Mutations in a nanobody against a Nonomuraea cupin

The target is a cupin from Nonomuraea: MESPKYSRSDAFVVRPDEKGVIYEYPNQSHALRISYMEVNGRRPGEPGKAFLEEDCTFAIYIIDGAGTIWIEGEEFKLGAQDVATVLAGKRWYVEGNLKYVTATTPAFYPEQSTMVDVNPG

The starting nanobody, numbered sequentially along its chain like the target: QVQLVESGGALVQPGGSLRLSCAASGFTLSGSDVRWYRQAPGKEREWVAGMRVPYDVISYEDSVKGRFTISRDDARNTVYLQMNSLKPEDTAVYYCNVLSRREYWGQGTQVTVSS

Predicted complex (target, then binder):
């Protein structure tokens, strides 16, 4: 089912909570995955939690909105047309009202992603 | 060798029910994202239902909400799609999709809803 082009109808639409949405498209390539995100609040929503991508480095391009990304203790403001990059192994979370695209390399897969404490103790 | 094999597609009358199965072999289904897609003749393929980890989120395409239920049995290494209140517009080839370290597709199973 490999294709150089996917349409919106191919997207697996994930609603992690009432506030956000993820459009995940099929991708046969191991090298790269693209997704569309909407965040309205905090992702992950649990206070004091962050994501950790053990294998995937990812970049985001902000389409619209305003917010922050926290990466390993530092906060960076995000606005339209901004780019941020999170290297594999770094804890991160986003907060705000944001629409953005993510690209991961290698292609995202669930086994490499975990949720961890911001302050592990 | 990795395989996904769908089964359970059939000809059924409107209002009927079917349960599709997708048996995985060559890898462990636990911890993977699982999805169902369908493609009707002459139409683009469309996503139907999915279960996404690590958030344990189940989502459905709007036209199937309340009628279709995705589930999985990790002990049997199998994904299911329970389809109730079937309509002619549900006629399609249904494909299982699993995202693990790789993305895998089944060969499809035909569902036909006709009087």
């Amino acid at each position: 089912m490999e294709s150089p082009k996917y349409s919106r109808s191919d997207a697996f639409v994930v609603r992690p909570d009432e506030k956000g949405v993820i459009y995940e498209y099929p991708n046969q390539s191991h090298a790269l995955r693209i997704s569309y995100m909407e965040v309205n609040g905090r992702r992950p929503g649990e206070p004091g939690k962050a994501f950790l991508e053990e294998d995937c480095t990812f970049a985001i391009y902000i389409i619209d909105g305003a917010g922050t990304i926290w990466i390993e203790g530092e906060e960076f403001k995000l606005g339209a047309q901004d780019v941020a990059t999170v290297l594999a192994g770094k804890r991160w979370y986003v907060e705000g009202n944001l629409k953005y695209v993510t690209a991961t390399t290698p292609a995202f897969y669930p086994e490499q992603s975990t949720m961890v404490d911001v302050n592990p103790g | 060798q990795v395989q996904l094999v769908e089964s359970g597609g059939a000809l059924v009358q409107p209002g009927g029910s079917l349960r599709l199965s997708c048996a995985a072999s060559g890898f462990t289904l636990s911890g993977s994202d699982v999805r169902w897609y369908r493609q009707a003749p002459g139409k683009e393929r469309e996503w139907v239902a999915g279960m996404r980890v690590p958030y344990d989120v189940i989502s459905y395409e709007d036209s199937v909400k309340g009628r279709f239920t995705i589930s999985r049995d990790d002990a049997r290494n199998t994904v299911y799609l329970q389809m109730n209140s079937l309509k002619p517009e549900d006629t399609a080839v249904y494909y299982c999709n699993v995202l693990s370290r790789r993305e895998y597709w089944g060969q499809g199973t035909q569902v036909t809803v006709s009087s």

All structures and binding outcomes here come from computation, and none has been measured.

1. The starting nanobody is the first template, the running best against which a variant is compared. Its CDR3 residue E103 packs against the target's P26, hydrogen-bonds to the N27 backbone and forms a salt bridge with R33. Does E103D improve complementarity at the interface? No, predicted binding worsens, and the template keeps E103. Aspartate preserves both polar interactions but loses P26, suggesting that glutamate's extra methylene supplies useful packing.

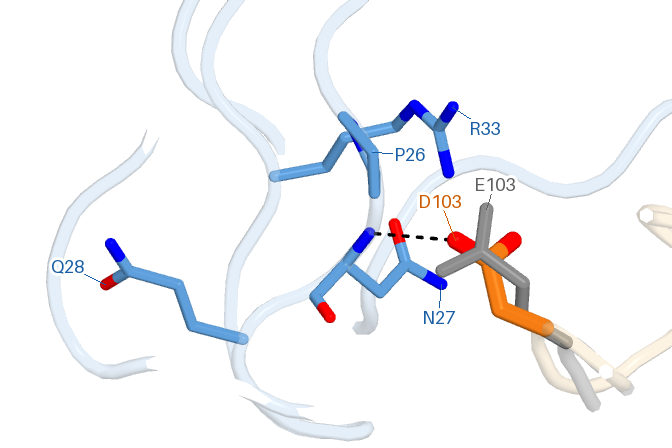
E103D near the target's P26, N27, Q28 and R33, with the old side chain in gray, the new one in orange and target residues in blue. Each close-up shows one of several predicted models, with close polar atoms joined by dashes; the text counts only contacts that most of the models share.

2. V57, in the binder's CDR2, rests on the target's V14. What would you expect V57I to do to the strength of binding, if anything? Probably nothing, according to the prediction, so valine stays. Isoleucine keeps V14 and reaches the target's P16, while the binder's R52 stops packing against the target's E24. The gain and loss may offset each other.

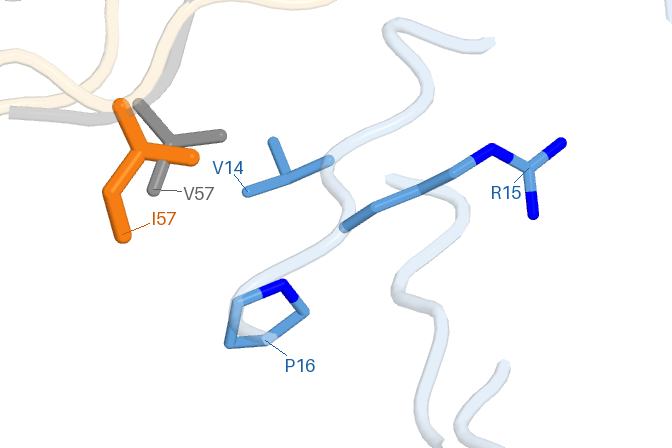
V57I beside the target's V14, R15 and P16.

3. The binder's V34, in CDR1, has no steady contact with the target, whereas its S100, in CDR3, hydrogen-bonds to the target's E111. What is the effect of V34M together with S100A? Positive, as computed, and this variant becomes the template. M34 also lacks a steady contact, and A100 only grazes the target's Y109, P110 and E111. The binder's D33 also loses its packing on the target's P110, and W105 its packing on M1. These contacts do not explain the gain, and neither mutation can be credited alone.

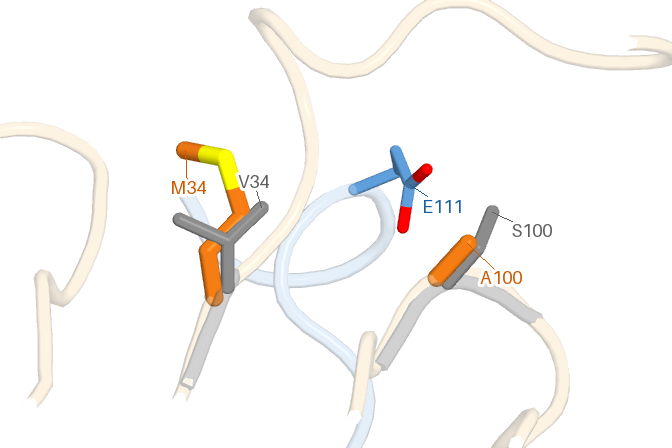
S100A and V34M, shown with the target's E111.

4. V53, in the binder's CDR2, packs against P110 in a target helix. Does V53I cost us anything in binding? Yes, a great deal of predicted binding is lost, and valine is retained. Though larger, isoleucine makes only glancing contact with P110, and the neighboring binder residue R52 no longer packs on the target's E24. The extra carbon may fit poorly and shift the loop, although the contact changes look modest for so large a loss.

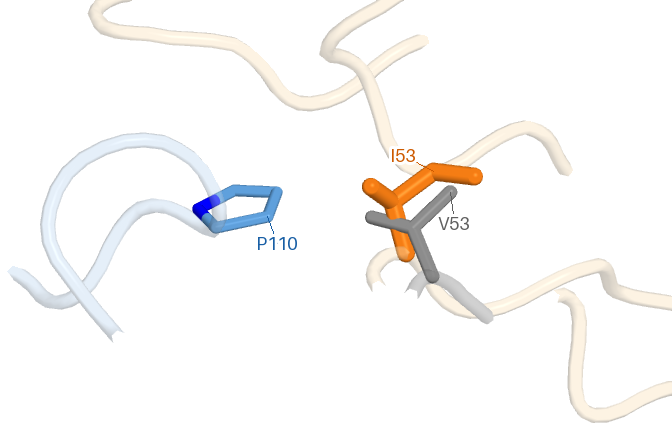
V53I next to the target's P110.

5. The binder's D33, in CDR1, lies close to the target's E24, which is also negatively charged. Tighter or looser binding after D33N? Neither, really, in the model, so the template keeps D33. Asparagine replaces the like-charge pairing with a hydrogen bond to E24, while the binder's R52 loses its packing on that glutamate. Perhaps the repulsion costs little to begin with, since the binder's R35 and R52 offer positive charges nearby.

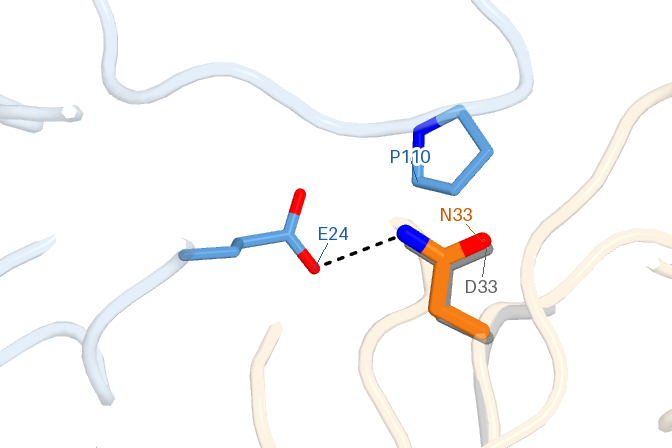
D33N with the target's E24 and P110.

6. The binder's G31, in CDR1, lightly brushes the target's P110 and E111, and its A100 brushes the same pair along with Y109. Does combining G31K and A100V improve the fit to the target? No, predicted binding worsens sharply, and both mutations are dropped. The variant cannot be placed on the target with confidence, so there are no new contacts to interpret. Added bulk beside this helix could be the trouble, but either mutation, or both, might be responsible.

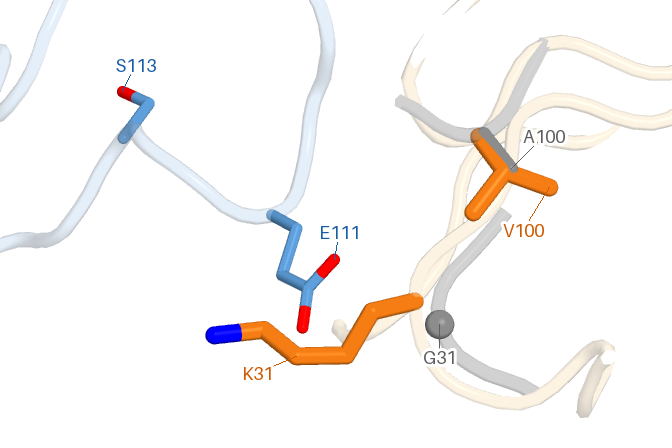
A100V and G31K near the target's E111 and S113.

7. S59, in the binder's CDR2, hydrogen-bonds to the backbone of V13 in a target strand. What would you expect S59I to do to binding strength? Probably weaken it severely, the prediction says, so serine stays. No reliable bound arrangement emerges for this variant. Isoleucine has no hydroxyl to make the hydrogen bond, and its branched side chain may crowd a backbone that serine can approach closely.

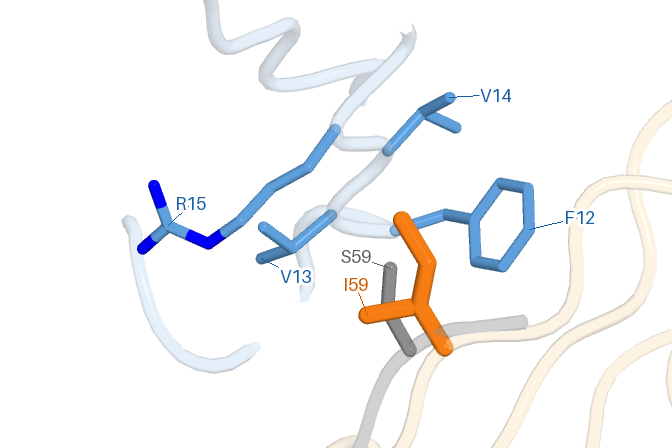
S59I alongside the target's F12, V13, V14 and R15.

8. G50, in the binder's CDR2, makes only faint contact with the target's F12. What is the effect of G50W on binding? Negative, by a large predicted margin, and the template is unchanged. Tryptophan packs on the target's V14, and new contacts appear elsewhere, including one from the binder's Y37 to F12. However, Y37 loses its packing and backbone hydrogen bond with the target's D10, and the binder's E44 loses its hydrogen bond to the target's S7. The large ring seems to push the framework out of position.

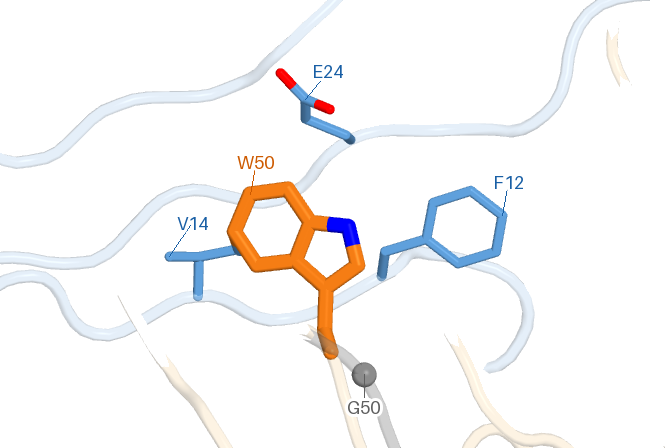
G50W among the target's F12, V14 and E24.

9. P54, in the binder's CDR2, makes no lasting contact with the target. Does P54L cost us any binding? No, it gains predicted binding and is carried into the template. Leucine packs against the target's F51 and S113. Next to it, the binder's Y55 trades the target's M115 for P16 and I22, while V53 gives up P110 and D33 regains it. The binder's R52 also no longer sits near the like-charged target residue R43. Leucine probably helps by covering an aromatic surface, and removing proline's backbone constraint may let the loop settle better.

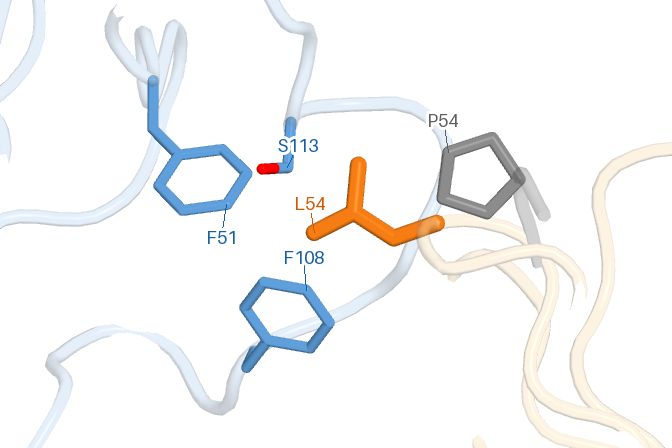
P54L with the target's F51, F108 and S113.

10. In this template, the binder's V57 only skims the target's V14 and R15. Tighter or looser after V57E? Looser, as modelled, so valine remains. Glutamate packs on V14 but forms no salt bridge with R15. The binder's Y55 loses the target's P16 and I22, and its R52 is again close to the target's R43. Since isoleucine was tolerated in an earlier template, the likely problem is placing a charge against a nonpolar patch.

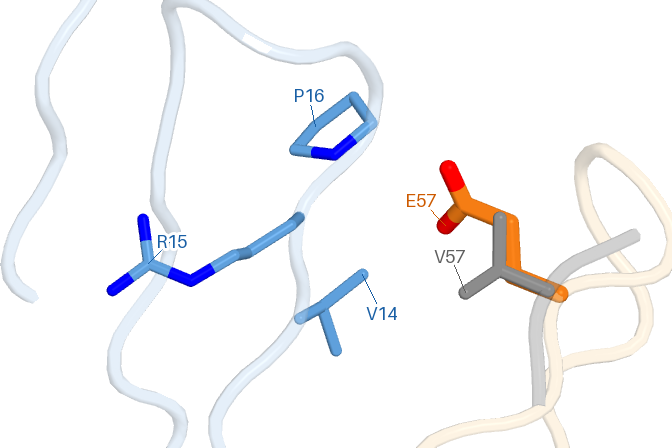
V57E beside the target's V14, R15 and P16.

11. The binder's R52, in CDR2, packs on the target's F12, V14 and E24 and forms a salt bridge with E24. Does R52S improve complementarity with the target? Yes, predicted binding improves, and this variant is the new template. Serine gives up E24 but still packs on F12 and V14, and the binder's Y55 now reaches V14 too. A small side chain may let the loop sit closer to this hydrophobic strand. The salt bridge appears dispensable, perhaps because the binder's R35 also pairs with E24.

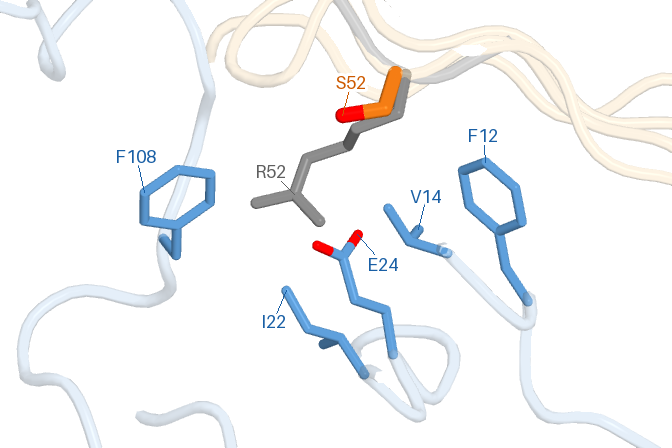
R52S among the target's F12, V14, I22, E24 and F108.

12. The binder's G50 still just grazes the target's F12, while S52 packs on F12 and V14. What would you expect G50L together with S52F to do to binding? Probably weaken it greatly, by the computation, and neither is kept. L50 packs on F12, and F52 touches V14 and E24 but not F12. The binder's Y37 shifts onto F12, losing the target's P26 and both its packing and hydrogen bond with D10. The resemblance to G50W suggests crowding at position 50, though the two mutations cannot be separated here.

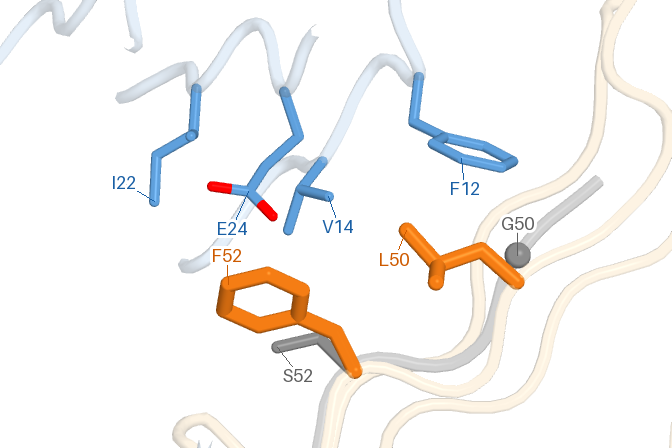
S52F and G50L with the target's F12, V14, I22 and E24.

13. L99, in the binder's CDR3, packs against the target's Y109 and P110. What is the effect of L99W? Negative, in the prediction, so leucine stays. Tryptophan packs on the target's E24, R33 and F108 and hydrogen-bonds to the F108 backbone, but leaves Y109 and P110. The ring may be too large for leucine's place, and its new, partly charged surroundings apparently do not make up for the loss.

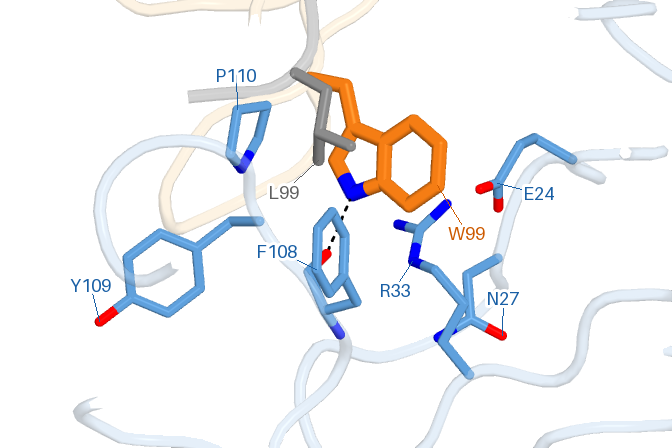
L99W amid the target's E24, N27, R33, F108, Y109 and P110.

14. The binder's R101, also in CDR3, both packs on and hydrogen-bonds to the target's Y109. Does R101P cost us anything? Yes, predicted binding is weakened, and arginine is retained. Proline keeps the packing but has no donor for a hydrogen bond. That missing bond is a likely cause, and proline's rigid backbone may also constrain the loop unfavorably.

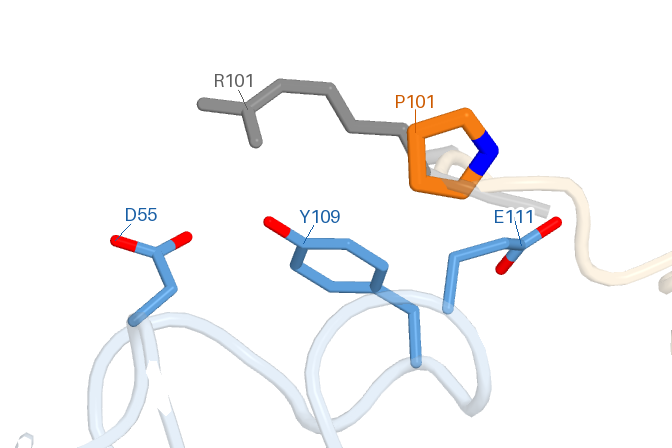
R101P near the target's D55, Y109 and E111.

15. The binder's G31 sits at the fringe of the target's P110 and E111. Tighter or looser with G31P? Neither, really: computed binding is about the same, and the template keeps glycine. Proline packs on E111, apparently to little benefit. Position 31 thus seems able to accept a compact side chain, though this does not settle whether lysine was at fault in variant 6.

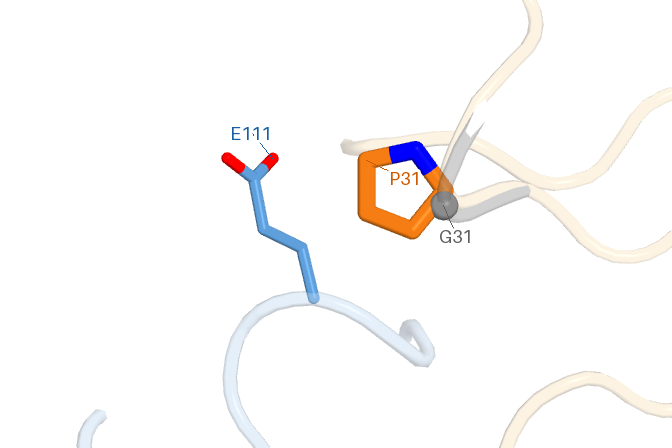
G31P next to the target's E111.

16. The binder's G50 has only its marginal contact with the target's F12. Does G50S improve complementarity at the interface? No, predicted binding is much worse, and glycine stays. Serine hydrogen-bonds to the target's V13 backbone, but the binder's Y37, W47 and S52 lose their packing on the target's P26, A11 and F12, respectively. With serine and tryptophan each damaging alone, the inference is that even a small side chain here disturbs the surrounding fit.

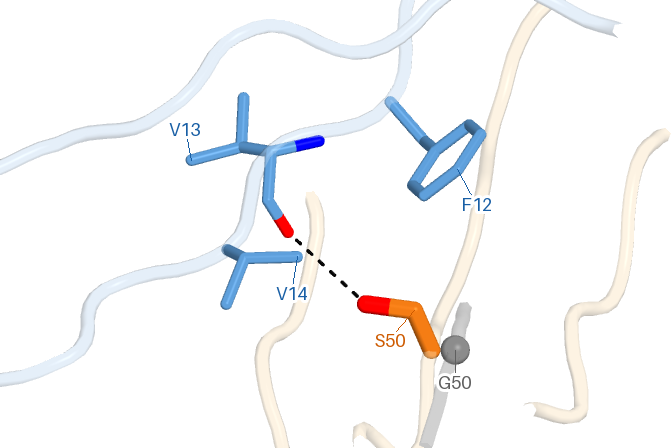
G50S beside the target's F12, V13 and V14.

The best design is variant 11, which carries V34M, R52S, P54L and S100A. Its modelled interface is confident, and it is predicted to bind far better than the starting nanobody.

Its sequence is: QVQLVESGGALVQPGGSLRLSCAASGFTLSGSDMRWYRQAPGKEREWVAGMSVLYDVISYEDSVKGRFTISRDDARNTVYLQMNSLKPEDTAVYYCNVLARREYWGQGTQVTVSS

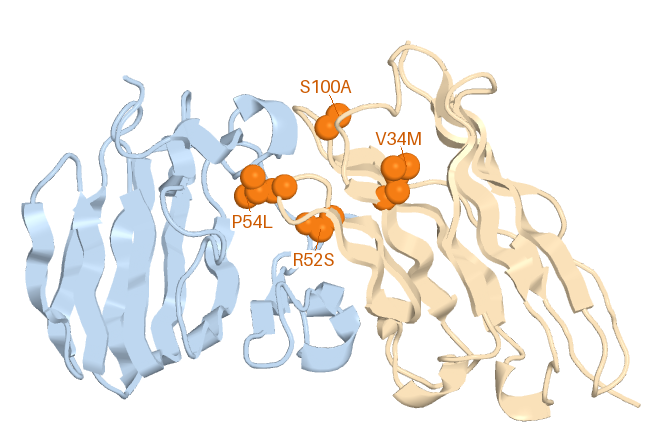
The whole final complex, with the target in pale blue, the binder in pale orange and the side chains that differ from the start as orange spheres.

The predictions favor a binder that lies closely along the target's N-terminal stretch, from S7 to V14. The framework residues Y37, E44, R45 and W47 supply hydrogen bonds, packing and a salt bridge to the target's D10, while the binder's R35 pairs with the target's E24. None of these was mutated, so their importance is inferred from contacts. In CDR2, the models favor glycine at 50, a small serine at 52, valine at 53 and the hydroxyl of S59 against the target's V13 backbone. Larger side chains suit 54 and 55, where leucine and tyrosine together cover the target's F51, V14, P16 and I22.

In CDR3, the predictions favor leucine at 99 against the target's Y109 and P110, a hydrogen-bond donor such as arginine at 101, and a glutamate at 103 long enough to pack on the target's P26. Alanine at 100 is supported only in company with M34. They argue against a side chain at 50, extra bulk at 53, 59 or 99, a negative charge at 57, and the G31K and A100V pair. Throughout, an added contact is no guarantee of better predicted binding, especially when it displaces existing ones.